The binder covered a largely helical face of the bacterial DNA-binding protein HU-alpha, a mostly nonpolar surface bordered by acidic side chains and a short strand. All structures and binding outcomes described here came from computation rather than measurement.

Target sequence: MKKLELVREIAKTTNMTQTQASQALDATLTIIKEALKNKDDVRLVGFGSFKVNTRKARTGVNPQTKKPMNIAASNVAKFVPGKELREMVNNKTATNNTTTNKKTTTTKKTNKK

Starting minibinder, 78 residues: SKSFLEYVKEYLLRNFDKKDAASLANILALVAMAASGVESKEARELRKKIVEAAKNKDRKEFERYMDEYVKLVEELAQ

Structure prediction before any mutation:
């Protein structure tokens, strides 16, 4: 789906003109970019979150040359899908899933006070 | 840290003189509802006042009602 097709769907759903829908989409993307530039999260209820992770400088291996290389510190923007979106992508709860939680761990790290 | 609705408010204020009232209203309606997922009669009434301030080119009233709107919606989202 290209941006123009998305604009048409927004216009249709919201009863906006295509020009108005394009402007609203551009504004939305600009505002999200501004928040992430400032390292602030963007949480969209029922959808997911945009976040910035910080990565430390480190030494890695160049996959082309197989030689060591330095990897500079960086910030990485990412999207973290919420539960509803994750379930929609996996055809929701059609599996015979029980409420039994197998990933339960009591390996708590007791912090000294 | 600054909430997403605070970023929305600042965007609309920066564009207050650059966009017509309909454009500001459409941006607000689309972004604010998507961010909160919550709507109330009070929130709808505040949006109407925001749009009216934009039509009247009254930046002070626009900002005042935007502040009230952000505060209200953030309280409702809790």
């Amino acid at each position: 789906m290209k941006k123009l097709e998305l604009v048409r769907e927004i216009a249709k759903t919201t009863n906006m003109t295509q020009t108005q829908a394009s402007q609203a989409l551009d504004a939305t993307l600009t505002i999200i970019k501004e928040a992430l530039k400032n390292k602030d999260d963007v949480r969209l209820v029922g959808f997911g979150s945009f976040k910035v992770n910080t990565r430390k400088a480190r030494t890695g291996v160049n996959p082309q040359t197989k030689k060591p290389m330095n990897i500079a510190a960086s910030n990485v923007a990412k999207f973290v899908p919420g539960k509803e979106l994750r379930e929609m992508v996996n055809n929701k709860t059609a599996t015979n899933n029980t409420t039994t939680n197998k990933k339960t761990t009591t390996t708590k790290k007791t912090n000294k006070k | 840290s600054k909430s997403f609705l605070e970023y929305v408010k600042e965007y609309l204020l920066r564009n207050f003189d650059k966009k017509d009232a309909a454009s500001l209203a459409n941006i607000l309606a689309l972004v604010a509802m998507a961010a909160s997922g919550v709507e109330s009669k009070e929130a709808r009434e505040l949006r109407k006042k925001i749009v009216e301030a934009a039509k009247n080119k009254d930046r002070k009233e626009f900002e005042r009602y935007m502040d009230e709107y952000v505060k209200l919606v953030e309280e409702l989202a809790q």

On the binder's first helix, Phe4 lay against target Ile31, Ile32 and Val42, Tyr7 hydrogen-bonded to target Asn38 and Asp40, Val8 and Tyr11 met target Ile31, and Arg14 formed a salt bridge with target Glu34. The second helix covered target Met16, Gln23, Ala24, Ala27 and Thr28. In each round a script mutated the best binder so far, called the parent, and the variant was compared with it.

Round 1 combined p.Tyr7Glu and p.Tyr11Arg, and predicted affinity decreased sharply. Besides its hydrogen bonds, Tyr7 had rested on target Glu34 and Ala35, while Tyr11 had covered target Ala27, Thr30 and Ile31. The variant could not be placed reliably. Charged side chains probably replaced the rings poorly, and Glu7 would have faced two target acids.

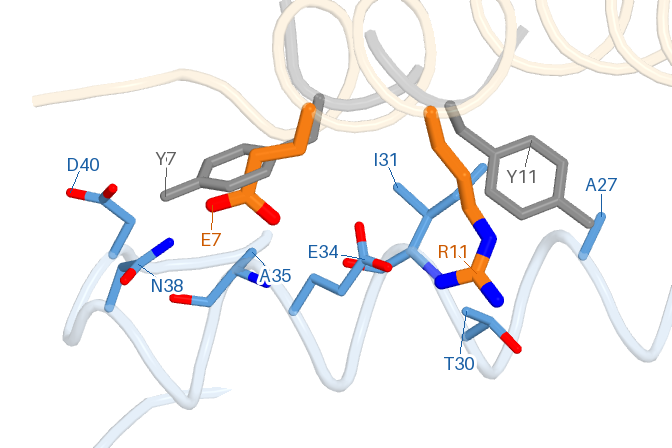
Mutations p.Tyr7Glu and p.Tyr11Arg are overlaid on the parent's pose near target Ile31, Glu34 and Asp40, with old side chains gray, new ones orange and target residues blue. In every panel, a dashed line is a polar contact in that particular model; the text goes by what most predictions agree on, which may be fewer bonds.

Round 2 introduced p.Val8Ala and p.Ser23Gln, which were expected to enhance affinity. Ala8 still touched target Ile31, and binder Gln23 hydrogen-bonded to target Gln23 as the serine had. These unchanged partners did not explain the gain, and neither mutation could be credited alone. The variant became the parent.

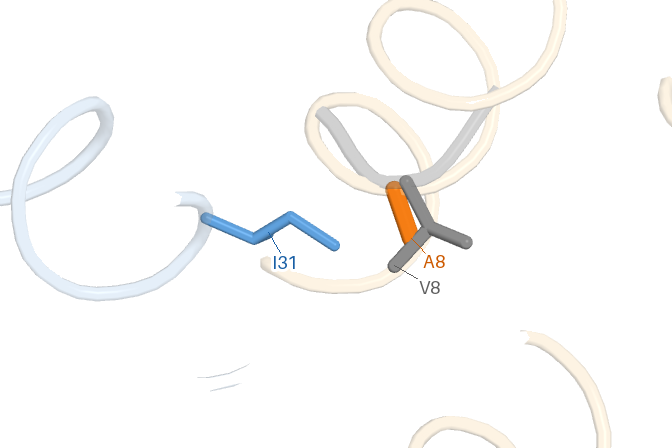
Mutation p.Val8Ala is shown beside target Ile31.

In round 3, p.Tyr7Phe, p.Tyr11Phe and p.Leu30Phe gave much lower predicted affinity. No dependable binding mode emerged. Phe7 lacked the hydroxyl suited to bonding with target Asn38 and Asp40, and a rigid ring may have fitted badly where Leu30 had met target Ala24.

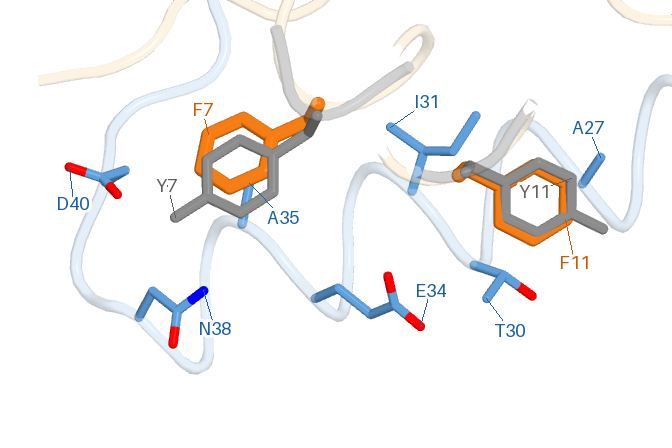
Mutations p.Tyr7Phe and p.Tyr11Phe appear with target Ala27, Ile31, Asn38 and Asp40.

The round 4 variant, carrying p.Ala29Leu, p.Leu30Val, p.Lys48Arg and p.Val70Ile, was expected to be a weaker binder. Val30 no longer reached target Ala24, and the other three positions had no lasting target contact before or after. Binder Phe4, Asn26 and Val31 also lost target Ile32, Met16 and Thr28, respectively. Shortening residue 30 plausibly loosened the surrounding packing.

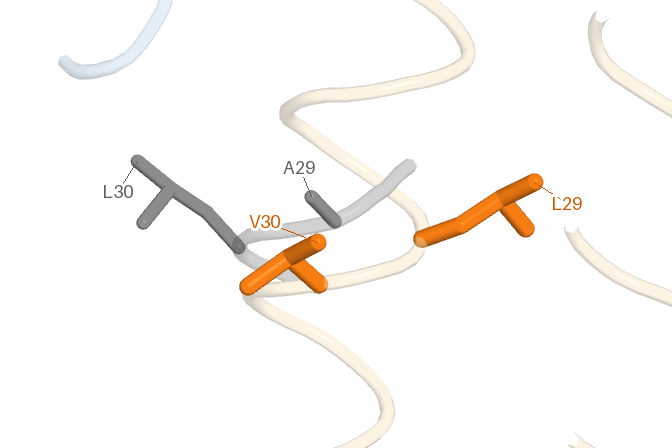
Mutations p.Leu30Val and p.Ala29Leu are shown with the parent laid onto the new pose.

Round 5 brought p.Ser1Glu, p.Ala8Met, p.Leu30Tyr and p.Ser36Arg, together expected to reduce affinity greatly. The complex was too uncertain to assign new contacts. Ala8 and Leu30 had sat against target Ile31 and Ala24, whereas the serines had only grazed target Asp40 and Val45. Tyrosine may have crowded the leucine's site, and Glu1 may have repelled target Asp40.

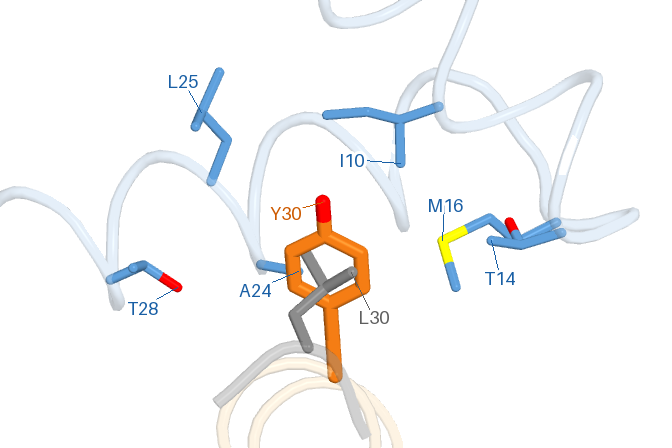
Mutation p.Leu30Tyr is drawn among target Ile10, Met16, Ala24 and Thr28.

With p.Val31Ile, p.Ala34Gln and p.Ala35Val in round 6, predicted affinity decreased. Val31 had nestled against target Thr28, but Ile31 of the binder only brushed target Thr28 and Ile31. Gln34 remained marginal at target Leu44 and Val45, and Val35 lost the alanine's faint contact with that stretch. The extra bulk apparently bought no closer fit.

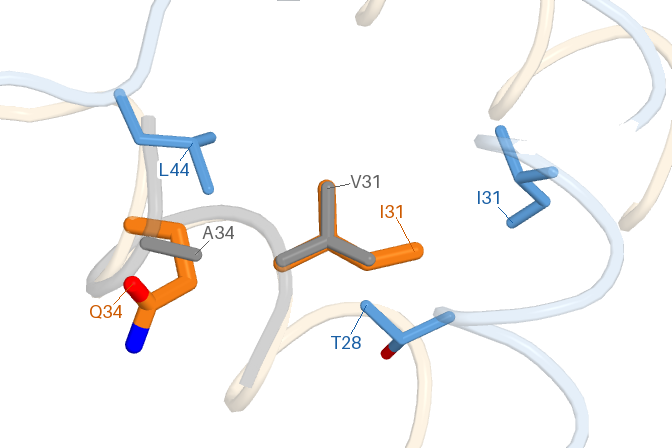
Mutations p.Val31Ile and p.Ala34Gln appear near target Thr28, Ile31 and Leu44.

Round 7 tested p.Phe4Arg, p.Tyr11Phe and p.Ala34Asn, and predicted affinity was far lower. The variant had no well-defined position on the target. Phe4 had occupied a hydrophobic patch of target Ile31, Ile32, Val42 and Leu44, where burying a charge would probably be costly, although the other mutations may have contributed.

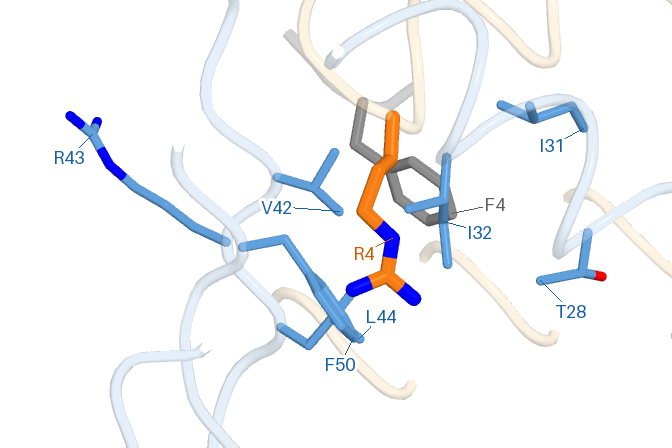
Mutation p.Phe4Arg is overlaid on the parent's pose among target Ile31, Ile32, Val42 and Leu44.

In round 8, p.Phe4Asn, p.Tyr7Asn and p.Ala35His produced what was expected to be a much weaker binder. Its placement was unresolved. Two small amides likely could not cover the surface that the rings had spanned, from target Ile31 and Val42 out to Asn38 and Asp40. Ala35 had made only glancing contact.

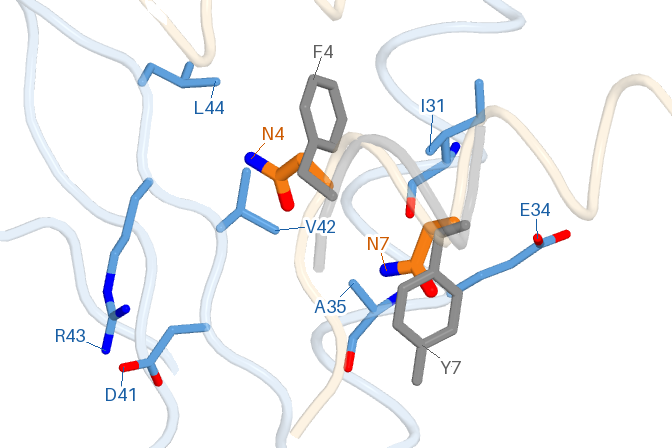
Mutations p.Phe4Asn and p.Tyr7Asn are laid onto the parent's pose near target Ile31, Ala35 and Val42.

Round 9 combined p.Ser1Glu, p.Phe4Ser, p.Tyr7Arg and p.Gln23Asn, and predicted affinity decreased steeply. Again no trustworthy complex was obtained. Losing the same two rings was a likely cause, and shortening residue 23 may also have broken its hydrogen bond to target Gln23.

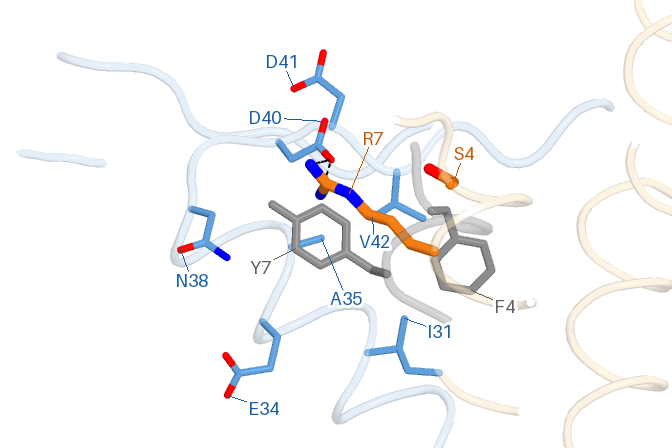
Mutations p.Tyr7Arg and p.Phe4Ser are shown with target Ile31, Glu34, Asp40 and Val42.

Round 10 made p.Tyr11Met, p.Gln23Thr, p.Val31Leu and p.Ser36Trp, a set expected to reduce affinity substantially. Met11 kept target Ile31 but lost Ala27 and Thr30, and Thr23 made no hydrogen bond to target Gln23. The binder shifted: Leu31 moved from target Thr28 to Ala24, Trp36 reached target Leu44, and Phe4 gained target Thr28. These additions apparently failed to offset the losses, which also included the Lys2 backbone bond to target Asp40, Tyr7 packing with target Asn38, and Ala8 packing with target Ile31.

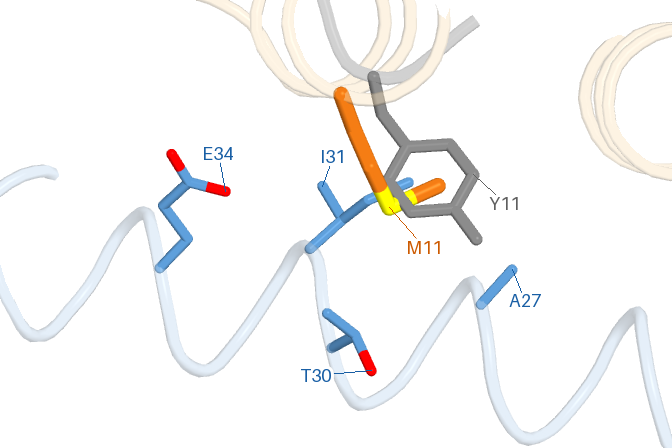
Mutation p.Tyr11Met appears beside target Ala27, Thr30, Ile31 and Glu34.

After p.Tyr7Trp, p.Val31Thr, p.Ala34Met and p.Ser36Met in round 11, predicted affinity was essentially unchanged. Trp7, like tyrosine an aromatic hydrogen-bond donor, lay against target Glu34, Ala35 and Asn38 and kept the bond to Asp40, though not that to Asn38. Thr31 loosened from target Thr28, and Met36 stayed peripheral. Met34 gained packing with target Thr28 and Leu44 and a backbone-to-backbone hydrogen bond with target Val45. Gains and losses may have cancelled, and the parent was retained.

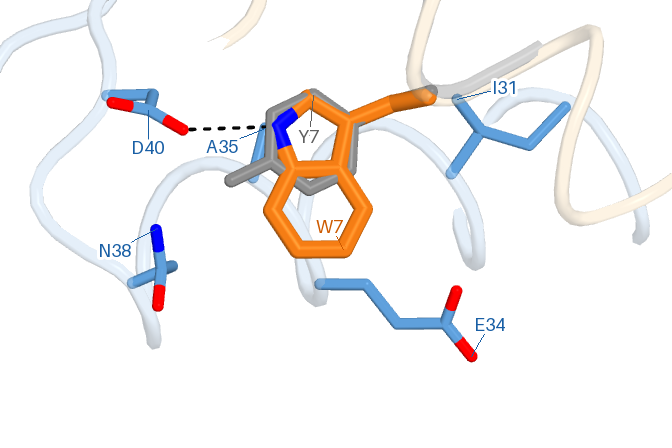
Mutation p.Tyr7Trp is drawn with target Glu34, Ala35, Asn38 and Asp40.

Round 12 introduced p.Ala21Gly and p.Ala32Gly, and predicted affinity stayed about level. Neither position engaged the target consistently before or after. Glycine can destabilize helices, but no clear penalty appeared here. Neither mutation was kept.

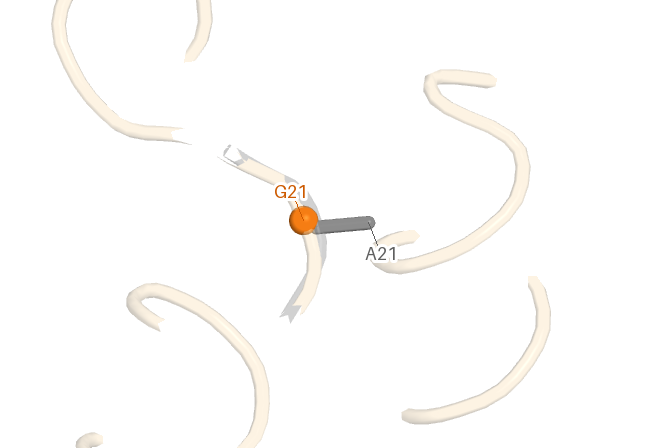
Mutation p.Ala21Gly is shown with no target residue close enough to draw.

In round 13, p.Arg14Thr, p.Leu30Tyr and p.Ala34Asp gave far lower predicted affinity. The binding geometry was uncertain. Threonine could not reproduce the salt bridge to target Glu34, a ring again replaced the leucine at target Ala24, and Asp34 would have put a charge near nonpolar target Leu44 and Val45. Any of these could have mattered.

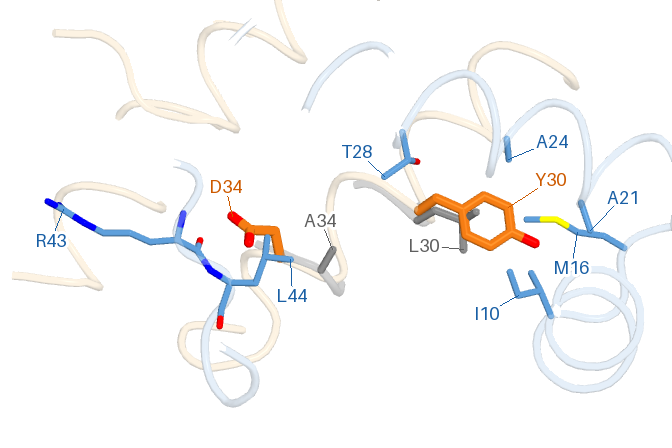
Mutations p.Leu30Tyr and p.Ala34Asp are overlaid on the parent's pose near target Met16, Ala24, Arg43 and Leu44.

The round 14 variant, with p.Ala8Met, p.Tyr11Phe, p.Leu30Asp and p.Ser36Phe, was expected to be a far weaker binder. Met8 and Phe11 kept their predecessors' partners and Phe36 only skimmed the target, but Asp30 lost target Ala24. Binder Phe4, Asn26 and Ile27 also lost target Leu44, Met16 and Ala27, respectively, while Leu28 gained target Ala27 and Ala35 formed a backbone bond with target Val45. A carboxylate at a nonpolar site was the likeliest liability.

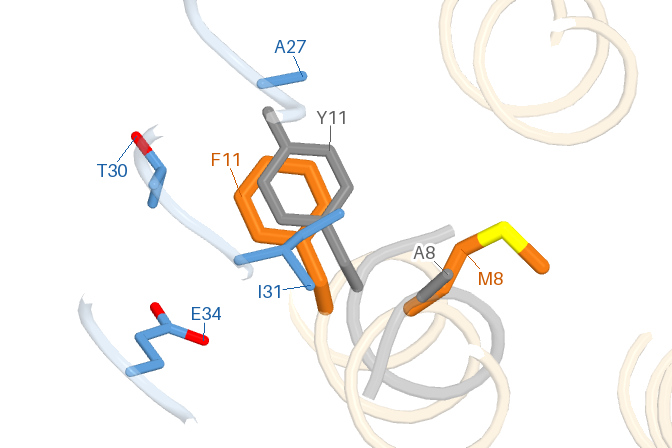
Mutations p.Tyr11Phe and p.Ala8Met appear with target Ala27, Thr30, Ile31 and Glu34.

Round 15 tested p.Lys19Leu, p.Ala22Ile and p.Ala29Leu, and predicted affinity increased. None of these positions had held a lasting target contact. Leu19 still had none and Ile22 just reached target Gln20, but Leu29 settled against target Thr14, as did binder Met33. A wider nonpolar footprint may have helped, although Leu29 had made no such contact alongside Val30 in round 4. All three mutations were carried forward.

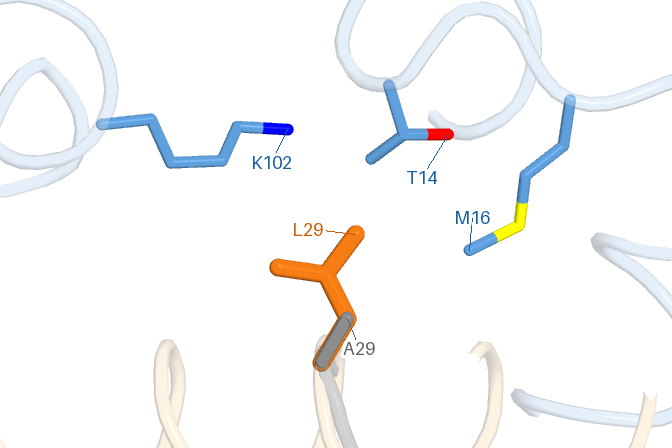
Mutation p.Ala29Leu is shown near target Thr14 and Met16, with the parent laid onto the new pose.

Round 16 brought p.Leu24Val, p.Val51Ala, p.Glu63Ser and p.Tyr65Leu, and predicted affinity was higher. These positions made no persistent target contact in either design, and binder Met33 lost target Thr14, so the contacts did not account for the gain. Altered packing within the binder was one possibility. This variant became the parent.

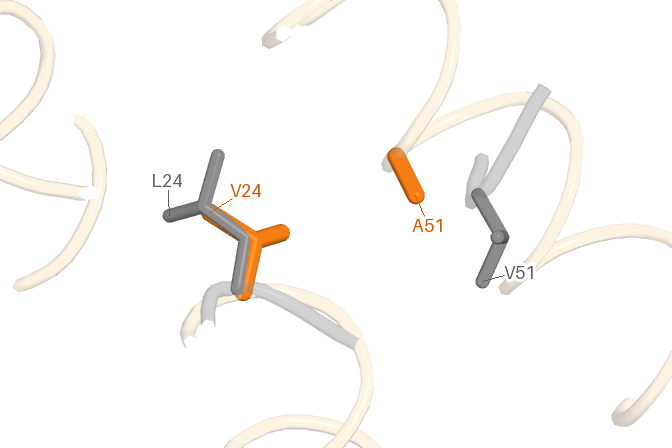
Mutations p.Leu24Val and p.Val51Ala are shown with no target residue in drawing range.

In round 17, p.Ser1Asn, p.Tyr7Phe and p.Leu30Ile were expected to reduce affinity greatly. Phe7 preserved the tyrosine's packing but lost its hydrogen bonds to target Asn38 and Asp40. Asn1 remained marginal, and the Lys2 backbone bond to target Asp40 disappeared. Leu30 had by then been touching target Ile10, Met16 and Ala24, and Ile30 missed Ile10. Both the lost polar bonds and the altered branching may have contributed.

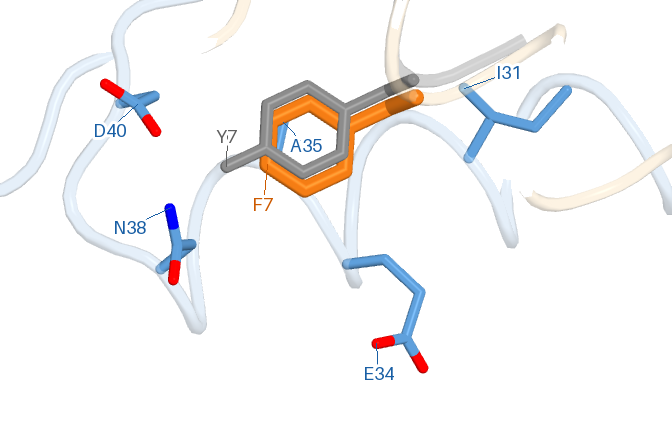
Mutation p.Tyr7Phe is drawn beside target Glu34, Ala35, Asn38 and Asp40.

Round 18 paired p.Tyr11Glu with p.Ile27Arg, and predicted affinity was much lower. Glu11 retained target Ile31 but lost Ala27 and Thr30. Arg27 lay on target Ala24 and Ala27 as isoleucine had, while binder Leu30 lost target Met16. This largely nonpolar surface probably offered little compensation for partly burying either charge.

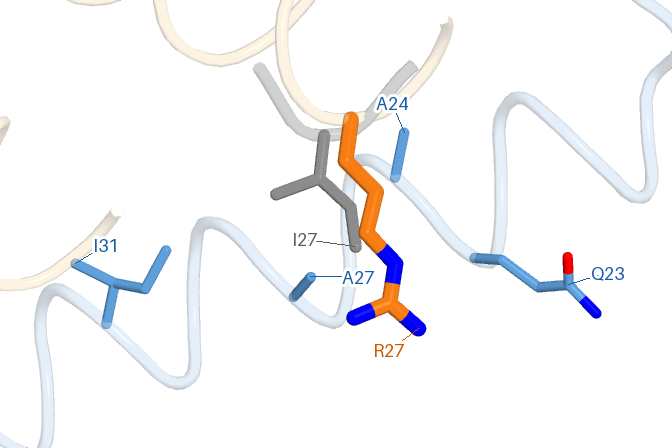
Mutation p.Ile27Arg appears with target Gln23, Ala24, Ala27 and Ile31.

The best design overall came from round 16 and carried the mutations of rounds 2, 15 and 16. Its interface was modelled with confidence, and it was expected to be a far stronger binder than the starting design.

Final sequence: SKSFLEYAKEYLLRNFDKLDAIQVANILLLVAMAASGVESKEARELRKKIAEAAKNKDRKEFSRLMDEYVKLVEELAQ

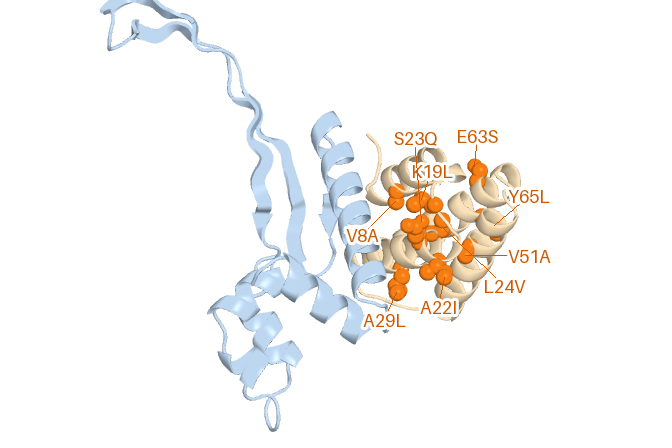
The whole final complex is shown with the target pale blue, the binder pale orange and side chains that differ from the start as orange spheres.

Because every round changed several residues, preferences at single positions remained inferences. On the binder's first helix, the predictions favored three aromatic residues: Phe4 on the hydrophobic patch of target Ile31, Ile32, Val42 and Leu44; Tyr7 bonding to target Asn38 and Asp40; and Tyr11 across target Ala27, Thr30 and Ile31. Position 7 seemed to need both a ring and a hydrogen-bond donor, as tryptophan was the only replacement tolerated. Alanine sufficed at position 8.

On the second helix, the predictions favored aliphatic side chains: Ile27 on target Ala24 and Ala27, Leu29 on target Thr14, Leu30 among target Ile10, Met16 and Ala24, and Val31 on target Thr28. Asn26 against target Met16 and backbone bonds from Lys2 and Ala35 to target Asp40 and Val45 completed the interface. The predictions disfavored designs with charges at positions 4, 7, 11, 27 or 30, small polar residues at 4 or 7, phenylalanine in place of either interface tyrosine, or an aromatic or beta-branched substitute for Leu30.